Biochemist: The target is a methylated-DNA-[protein]-cysteine S-methyltransferase DNA binding domain-containing protein, with this sequence: MSIESSPVPLNKTARIEAIIALIPAGRVVSYGQVADLAGLPGRARLVGKVLRETDKVLPWHRVLGAAGTISLPKGSPSFAEQTGRLQREGVVVIGGRVRMKEWQWQPDLAELLFLLPF

The starting design is a 74-residue minibinder: SVRELFEEFLERFERGEVDDAYLDEFLERLDRLPFLSRKERRVYREYFEAADRSFQQKDFEAVRRIIEFVIAGA

In silico complex, binder last:
Amino acid sequence: MSIESSPVPLNKTARIEAIIALIPAGRVVSYGQVADLAGLPGRARLVGKVLRETDKVLPWHRVLGAAGTISLPKGSPSFAEQTGRLQREGVVVIGGRVRMKEWQWQPDLAELLFLLPF
Amino acid sequence: SVRELFEEFLERFERGEVDDAYLDEFLERLDRLPFLSRKERRVYREYFEAADRSFQQKDFEAVRRIIEFVIAGA
């Protein structure tokens, strides 16, 4: 019976969701970076799967391809939505790409880990 | 394995048996672990370095949280 709980280590999906939920407005991350911050290096594809399957409301628009690319089809409603959300947060998007050097979230790991549920 | 290495760290830490010599030894053992990709090695090294910095600052709660986080994901 698991109705009583102290903090329980997050499973891989929950780790990824928690990291994504913490991305600040006006900052972006790559799929690989989310995996790295979740302590799951090499699992960028899992991050994509989690975003496709999650029932949580997450700032998915802040997650980009490795080169800062919006991976959605150019001209699609979804591409326009991601672009628009980023622009409303002040992020410069040019040609479906964000300059990661300028906009990438760079959290301090110790501070980040205090924000995560355990 | 990386999990076993960090589990040893936590056990020694809880017994008050972590010092600068152990921290140096840990890094050498981490660098020599087989079967880690270059990215995996870099990420685990970054977590160790964060734990080391926290230890030097006597922020022992942070040390515990970092090590436990790595163990749970490894």

Where do they meet?

Structural biologist: Binder helix 3 lies against target Asp36, Leu37, Pro41 and Leu109. Helix 4 meets target Arg15, Ala38 and a hydrophobic stretch from Leu113 to Phe118. All structures and effects here are computed, not measured. Each mutant is built on and compared with the best design so far, the template.

Biochemist: How would you classify the effect of p.Ser54Phe on binding?

Structural biologist: Predicted to be about unchanged. Ser54 in helix 3 grazes target Ala110, while phenylalanine rests against Ala110 and Phe114. Elsewhere, binder Phe69 gains target Gly39, but binder Ala50 loses target Leu109, so the changes may cancel. Serine stays.

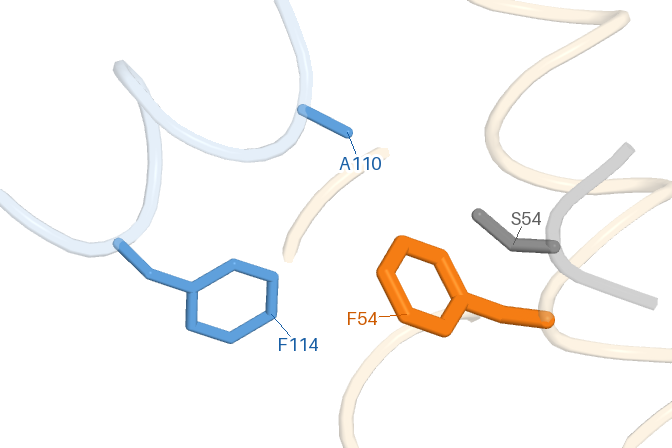
Binder p.Ser54Phe, with the old side chain gray, the new one orange, and target Ala110 and Phe114 blue. Here and below, any dashes link polar atoms that lie close in one sampled model; the text goes by what most predictions agree on, which may be fewer bonds.

Biochemist: How would p.Tyr44Leu change the interaction?

Structural biologist: It is predicted to weaken it. Tyr44 in helix 3 lies against target Pro41, and the leucine mutant cannot be placed reliably. Aromatic rings often pair well with proline, which leucine may fail to reproduce.

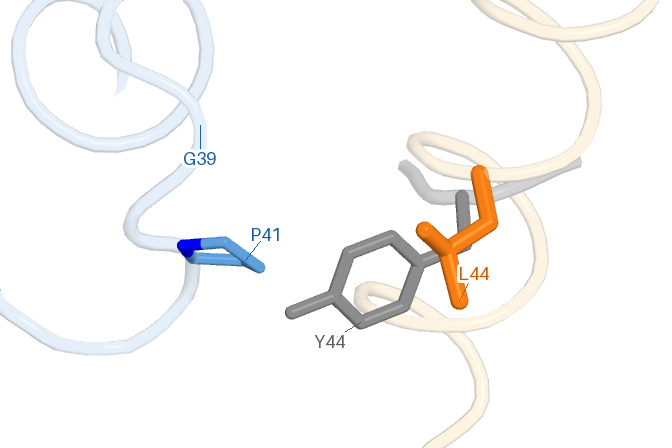
Binder p.Tyr44Leu with target Gly39 and Pro41.

Biochemist: What is the expected outcome of p.Ala62Ser?

Structural biologist: Likely comparable to the template. Neither residue at this helix 4 position keeps a lasting contact with the target, so the hydroxyl apparently adds little. Alanine stays.

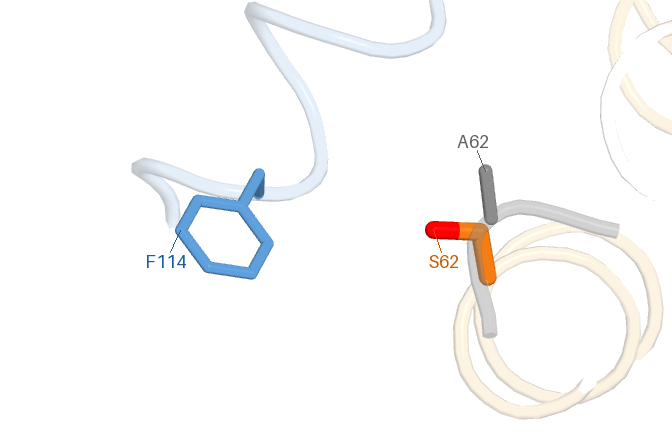
Binder p.Ala62Ser with target Phe114.

Biochemist: Imagine the template with only p.Ile66Val. How would its affinity compare?

Structural biologist: Predicted affinity is roughly unchanged. Both branched side chains reach from helix 4 to target Leu113, so the extra carbon seems dispensable here. The template keeps isoleucine.

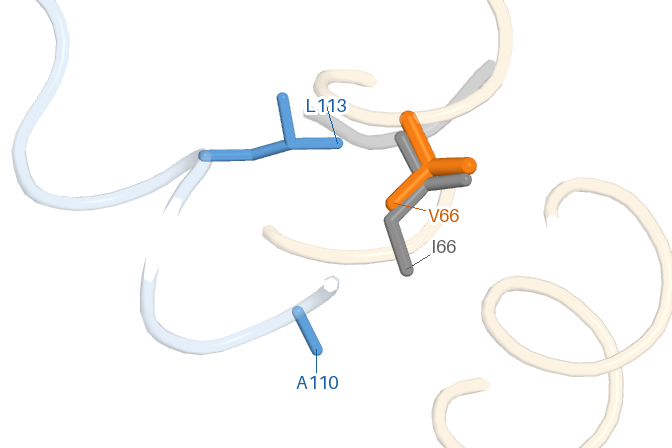
Binder p.Ile66Val with target Ala110 and Leu113.

Biochemist: Is binding increased, decreased or unchanged with p.Glu46Asp?

Structural biologist: Essentially unchanged, by prediction. Either acid in this helix 3 position only brushes target Leu109, and shortening it preserves the charge. Glutamate stays.

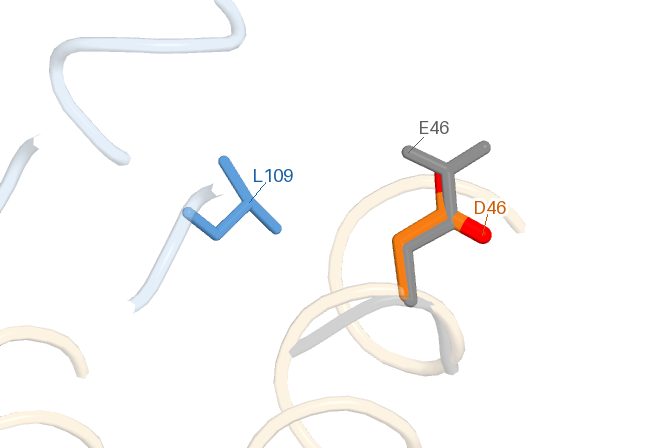
Binder p.Glu46Asp with target Leu109.

Biochemist: What would p.Arg65Glu do to the interaction?

Structural biologist: It is expected to weaken it. Arg65 in helix 4 hydrogen-bonds to the backbone of target Leu113 and Leu116 and leans on Phe114 and Phe118. The mutant has no dependable modelled arrangement. Glutamate is shorter and cannot donate hydrogen bonds to backbone carbonyls, which may explain the loss.

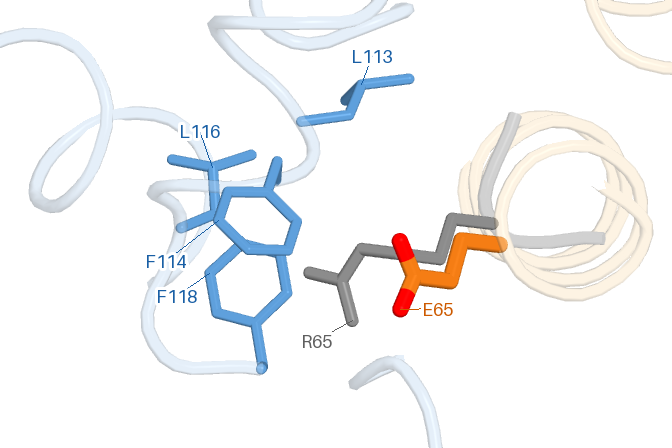
Binder p.Arg65Glu with target Leu113, Phe114, Leu116 and Phe118.

Biochemist: What binding outcome do you expect for p.Phe69Arg?

Structural biologist: Severely impaired, the prediction says. Phe69 in helix 4 nestles among target Arg15, Ala38, Leu113 and Leu116, and its backbone hydrogen-bonds to Arg15. The mutant's placement is uncertain, but a positive charge probably suits neither the hydrophobic neighbours nor the target's arginine.

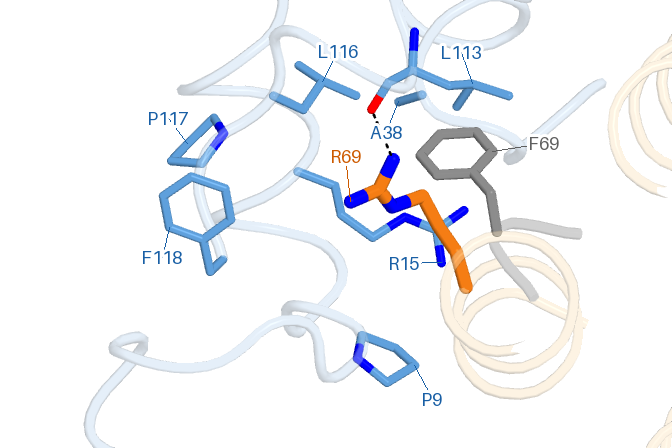
Binder p.Phe69Arg with target Arg15, Ala38, Leu113 and Leu116.

Biochemist: Suppose the only difference is p.Lys39Arg. How does affinity compare?

Structural biologist: Predicted affinity is much higher. Lys39 in helix 3 forms a salt bridge with target Asp36. Arginine keeps it and also reaches target Gly32. Its broad, flat guanidinium group may engage the carboxylate better while covering more surface. This mutant becomes the template.

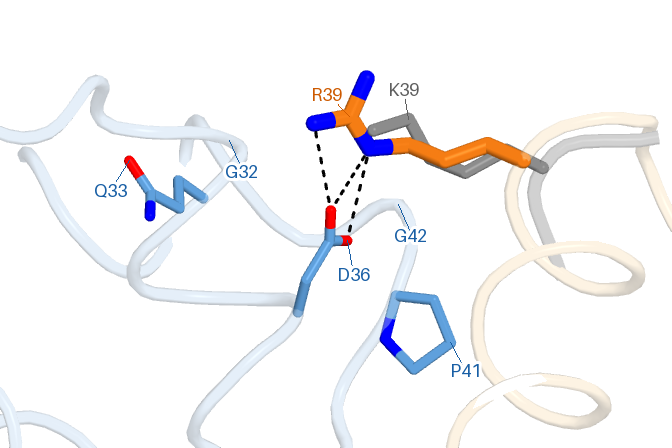
Binder p.Lys39Arg with target Gly32, Gln33 and Asp36.

Biochemist: How would you classify p.Phe69Ile?

Structural biologist: Computed binding is greatly decreased. Isoleucine keeps target Leu113 and picks up Phe118, but loses Ala38, Leu116 and Arg15, including the backbone hydrogen bond. Hydrophobicity alone seems insufficient: the ring's reach and shape probably matter.

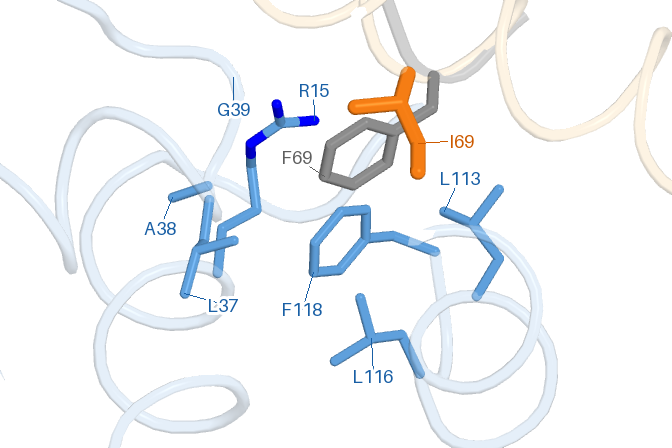
Binder p.Phe69Ile with target Arg15, Ala38, Leu113, Leu116 and Phe118.

Biochemist: How would p.Arg39Gln alter the interaction?

Structural biologist: It is predicted to weaken it sharply. Glutamine still hydrogen-bonds to target Asp36, but the salt bridge and the contact with target Gly32 disappear. A neutral partner appears to be a poor substitute beside this acid.

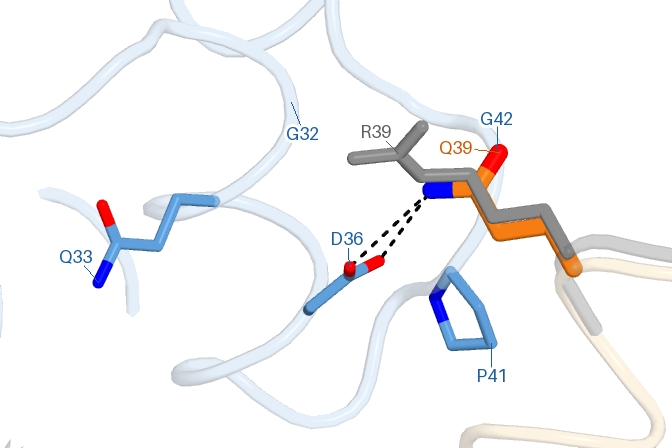
Binder p.Arg39Gln with target Gly32, Gln33 and Asp36.

Biochemist: What is expected of p.Val43Leu relative to the template?

Structural biologist: Modelled binding is heavily impaired. Val43 in helix 3 fits against target Asp36 and Pro41, whereas the mutant yields no trustworthy arrangement. The space may be too tight for a larger side chain, though no contact demonstrates that.

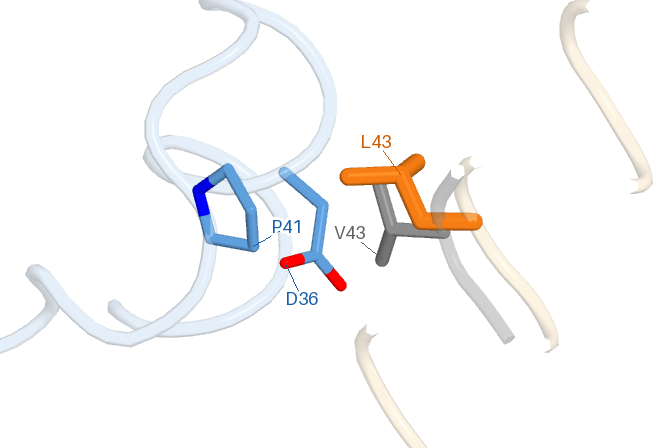
Binder p.Val43Leu with target Asp36 and Pro41.

Biochemist: Picture the template with just p.Arg65Lys. Where would its affinity stand?

Structural biologist: Higher, by prediction. In this template, Arg65 hydrogen-bonds to the backbone of target Leu113 and Phe118. Lysine keeps the Phe118 bond and lies along target Leu113 and Phe114. Binder Ile66 also gains target Ala110, and binder Phe69 gains target Phe118, so the slimmer side chain may let helix 4 settle better. Lys65 joins Arg39 in the template.

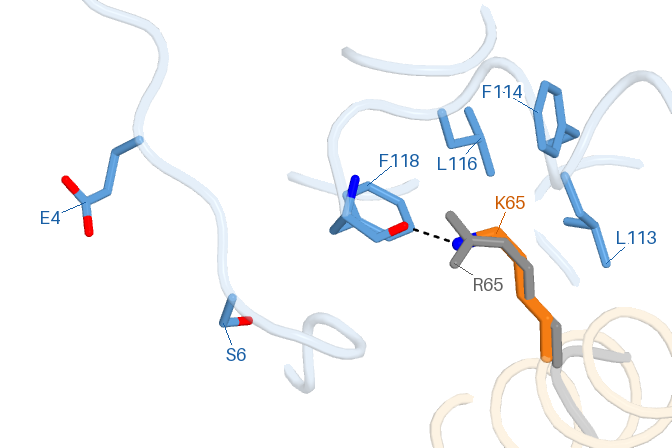
Binder p.Arg65Lys with target Leu113, Phe114, Leu116 and Phe118.

Biochemist: On this template, how do you classify p.Phe69Arg?

Structural biologist: Predicted binding is again greatly decreased. The ring now touches target Phe118 as well as Arg15, Ala38, Leu113 and Leu116, and the arginine mutant still finds no convincing fit. The mutations carried forward apparently make charge no more welcome here.

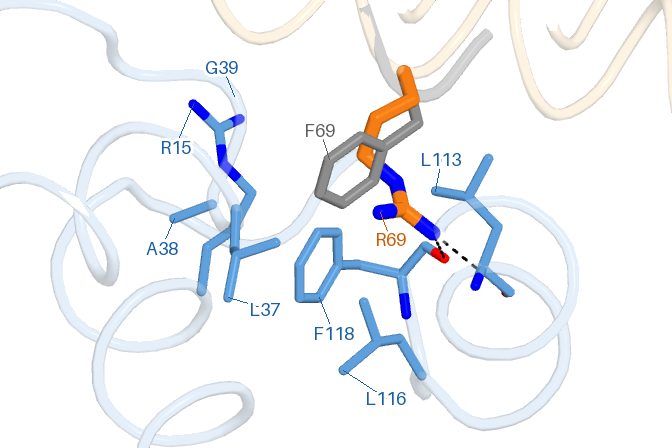
Binder p.Phe69Arg with target Arg15, Ala38, Leu113, Leu116 and Phe118.

Biochemist: How would p.Lys65Ile change the interaction?

Structural biologist: It would weaken it, according to the prediction. Isoleucine touches target Phe114 and Phe118 but gives up Leu113 and the backbone hydrogen bond, while binder Ile66 loses target Ala110. The position seems to need both a nonpolar stem and a hydrogen-bond donor at its tip.

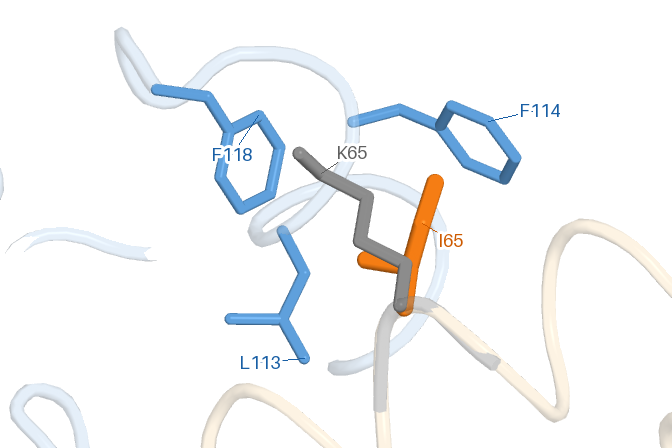
Binder p.Lys65Ile with target Leu113, Phe114 and Phe118.

Biochemist: What is the expected outcome of p.Tyr47Phe?

Structural biologist: Predicted binding is improved. Tyr47 in helix 3 hydrogen-bonds to the backbone of target Asp36 and Leu37 and rests on Leu109. Phenylalanine loses those bonds, keeps Leu109 and adds target Gly39. Perhaps the bonds do not repay the cost of stripping water from the hydroxyl, or the ring sits better without it. Phe47 enters the template.

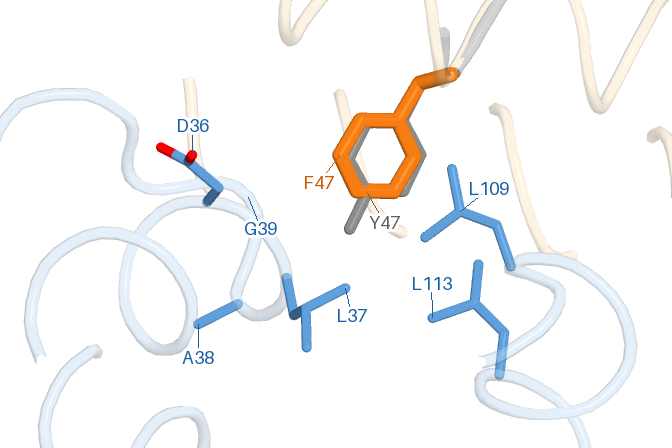
Binder p.Tyr47Phe with target Asp36, Leu37, Gly39 and Leu109.

Biochemist: If only p.Asp59Asn is added, how does affinity compare?

Structural biologist: It is expected to be comparable. Neither side chain in this binder loop engages the target consistently, so removing the charge probably matters little. Aspartate stays.

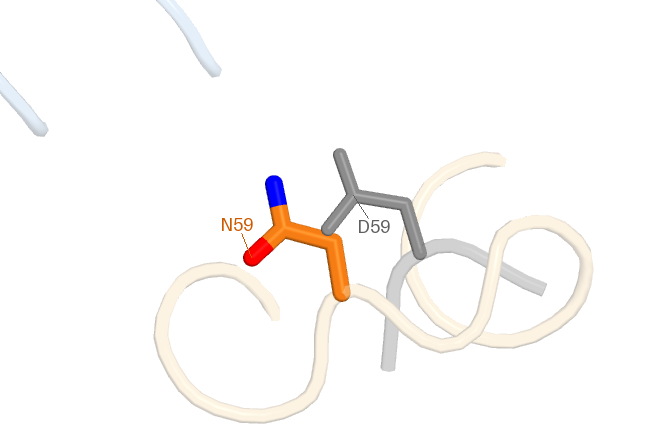
Binder p.Asp59Asn, with no target residue near enough to draw.

Biochemist: Does p.Arg39Asp increase binding, decrease it or leave it unchanged?

Structural biologist: Computed binding is decreased. The salt bridge to target Asp36 is lost, and the new aspartate holds no stable target contact. A short acid presumably lacks both the reach and the complementary charge.

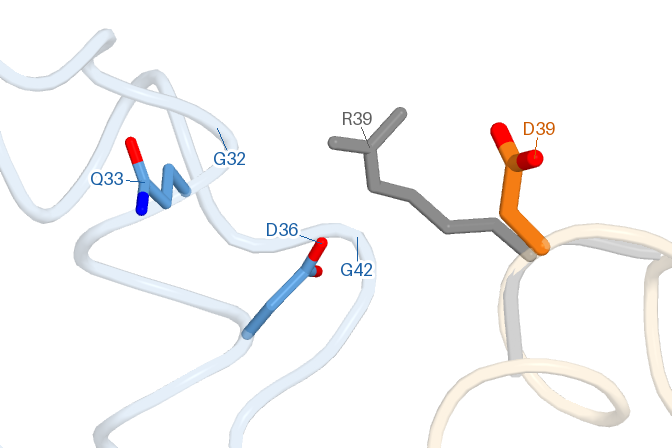
Binder p.Arg39Asp with target Gly32, Gln33, Asp36 and Gly42.

Biochemist: What would p.Glu61Arg do to the interaction?

Structural biologist: Little change is predicted. Glu61 in helix 4 has no persistent target partner. Arginine reaches target Phe114, but that added contact brings no clear benefit, so glutamate stays.

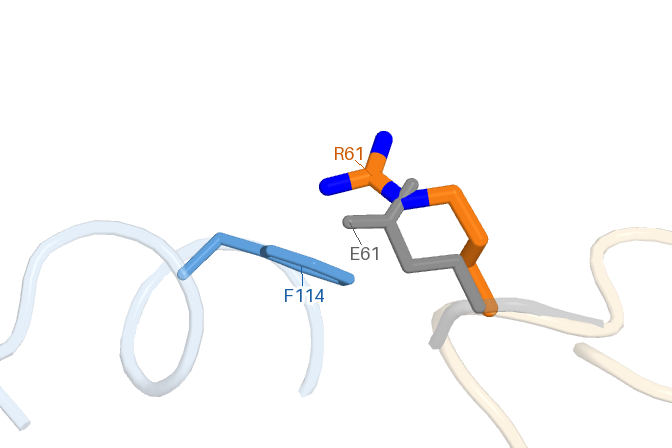
Binder p.Glu61Arg with target Phe114.

Biochemist: What binding outcome do you expect for p.Glu46Leu?

Structural biologist: Predicted to be impaired. Leucine, like glutamate, only skims target Leu109, so the contacts do not explain the decline.

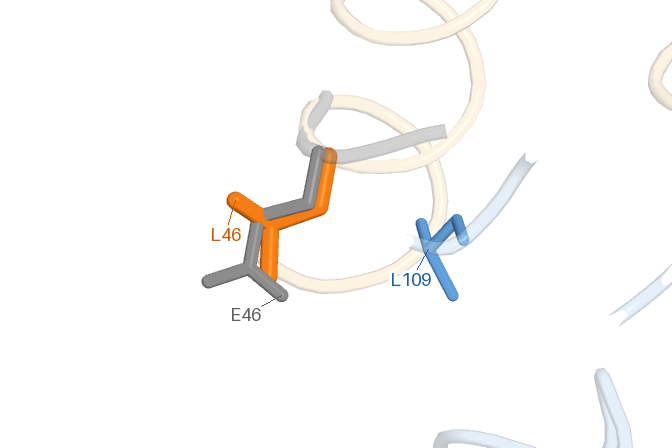
Binder p.Glu46Leu with target Leu109.

Biochemist: Which design is best overall?

Structural biologist: The one carrying p.Lys39Arg/p.Tyr47Phe/p.Arg65Lys. Its interface is confidently modelled, and it is predicted to bind far better than the starting design. Its sequence is: SVRELFEEFLERFERGEVDDAYLDEFLERLDRLPFLSRRERRVYREFFEAADRSFQQKDFEAVRKIIEFVIAGA

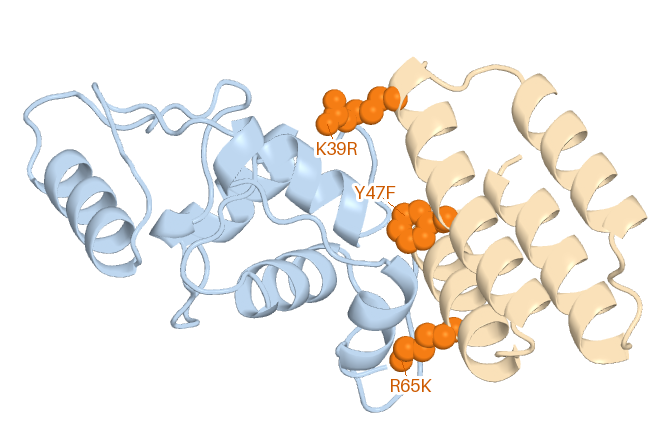
The final complex, with the target pale blue, the binder pale orange and the side chains that differ from the start as orange spheres.

Biochemist: What does this target want from a binder?

Structural biologist: On helix 3, the predictions favor arginine at 39 to pair with target Asp36, compact valine at 43 and aromatic tyrosine at 44 against target Pro41, and phenylalanine at 47 against target Gly39 and Leu109. On helix 4, they favor lysine at 65 to bond with the backbone of target Phe118, a branched hydrophobic residue at 66 against target Leu113, and phenylalanine at 69 between target Arg15 and the hydrophobic stretch.

They disfavor arginine or isoleucine at binder position 69, losing the positive charge at 39 or 65, and leucine at 43, 44 or 46. The mutations at 54, 59, 61 and 62 make little predicted difference, even where they add contacts, which suggests that refining the side chains already carrying the interface pays more than building out its edges.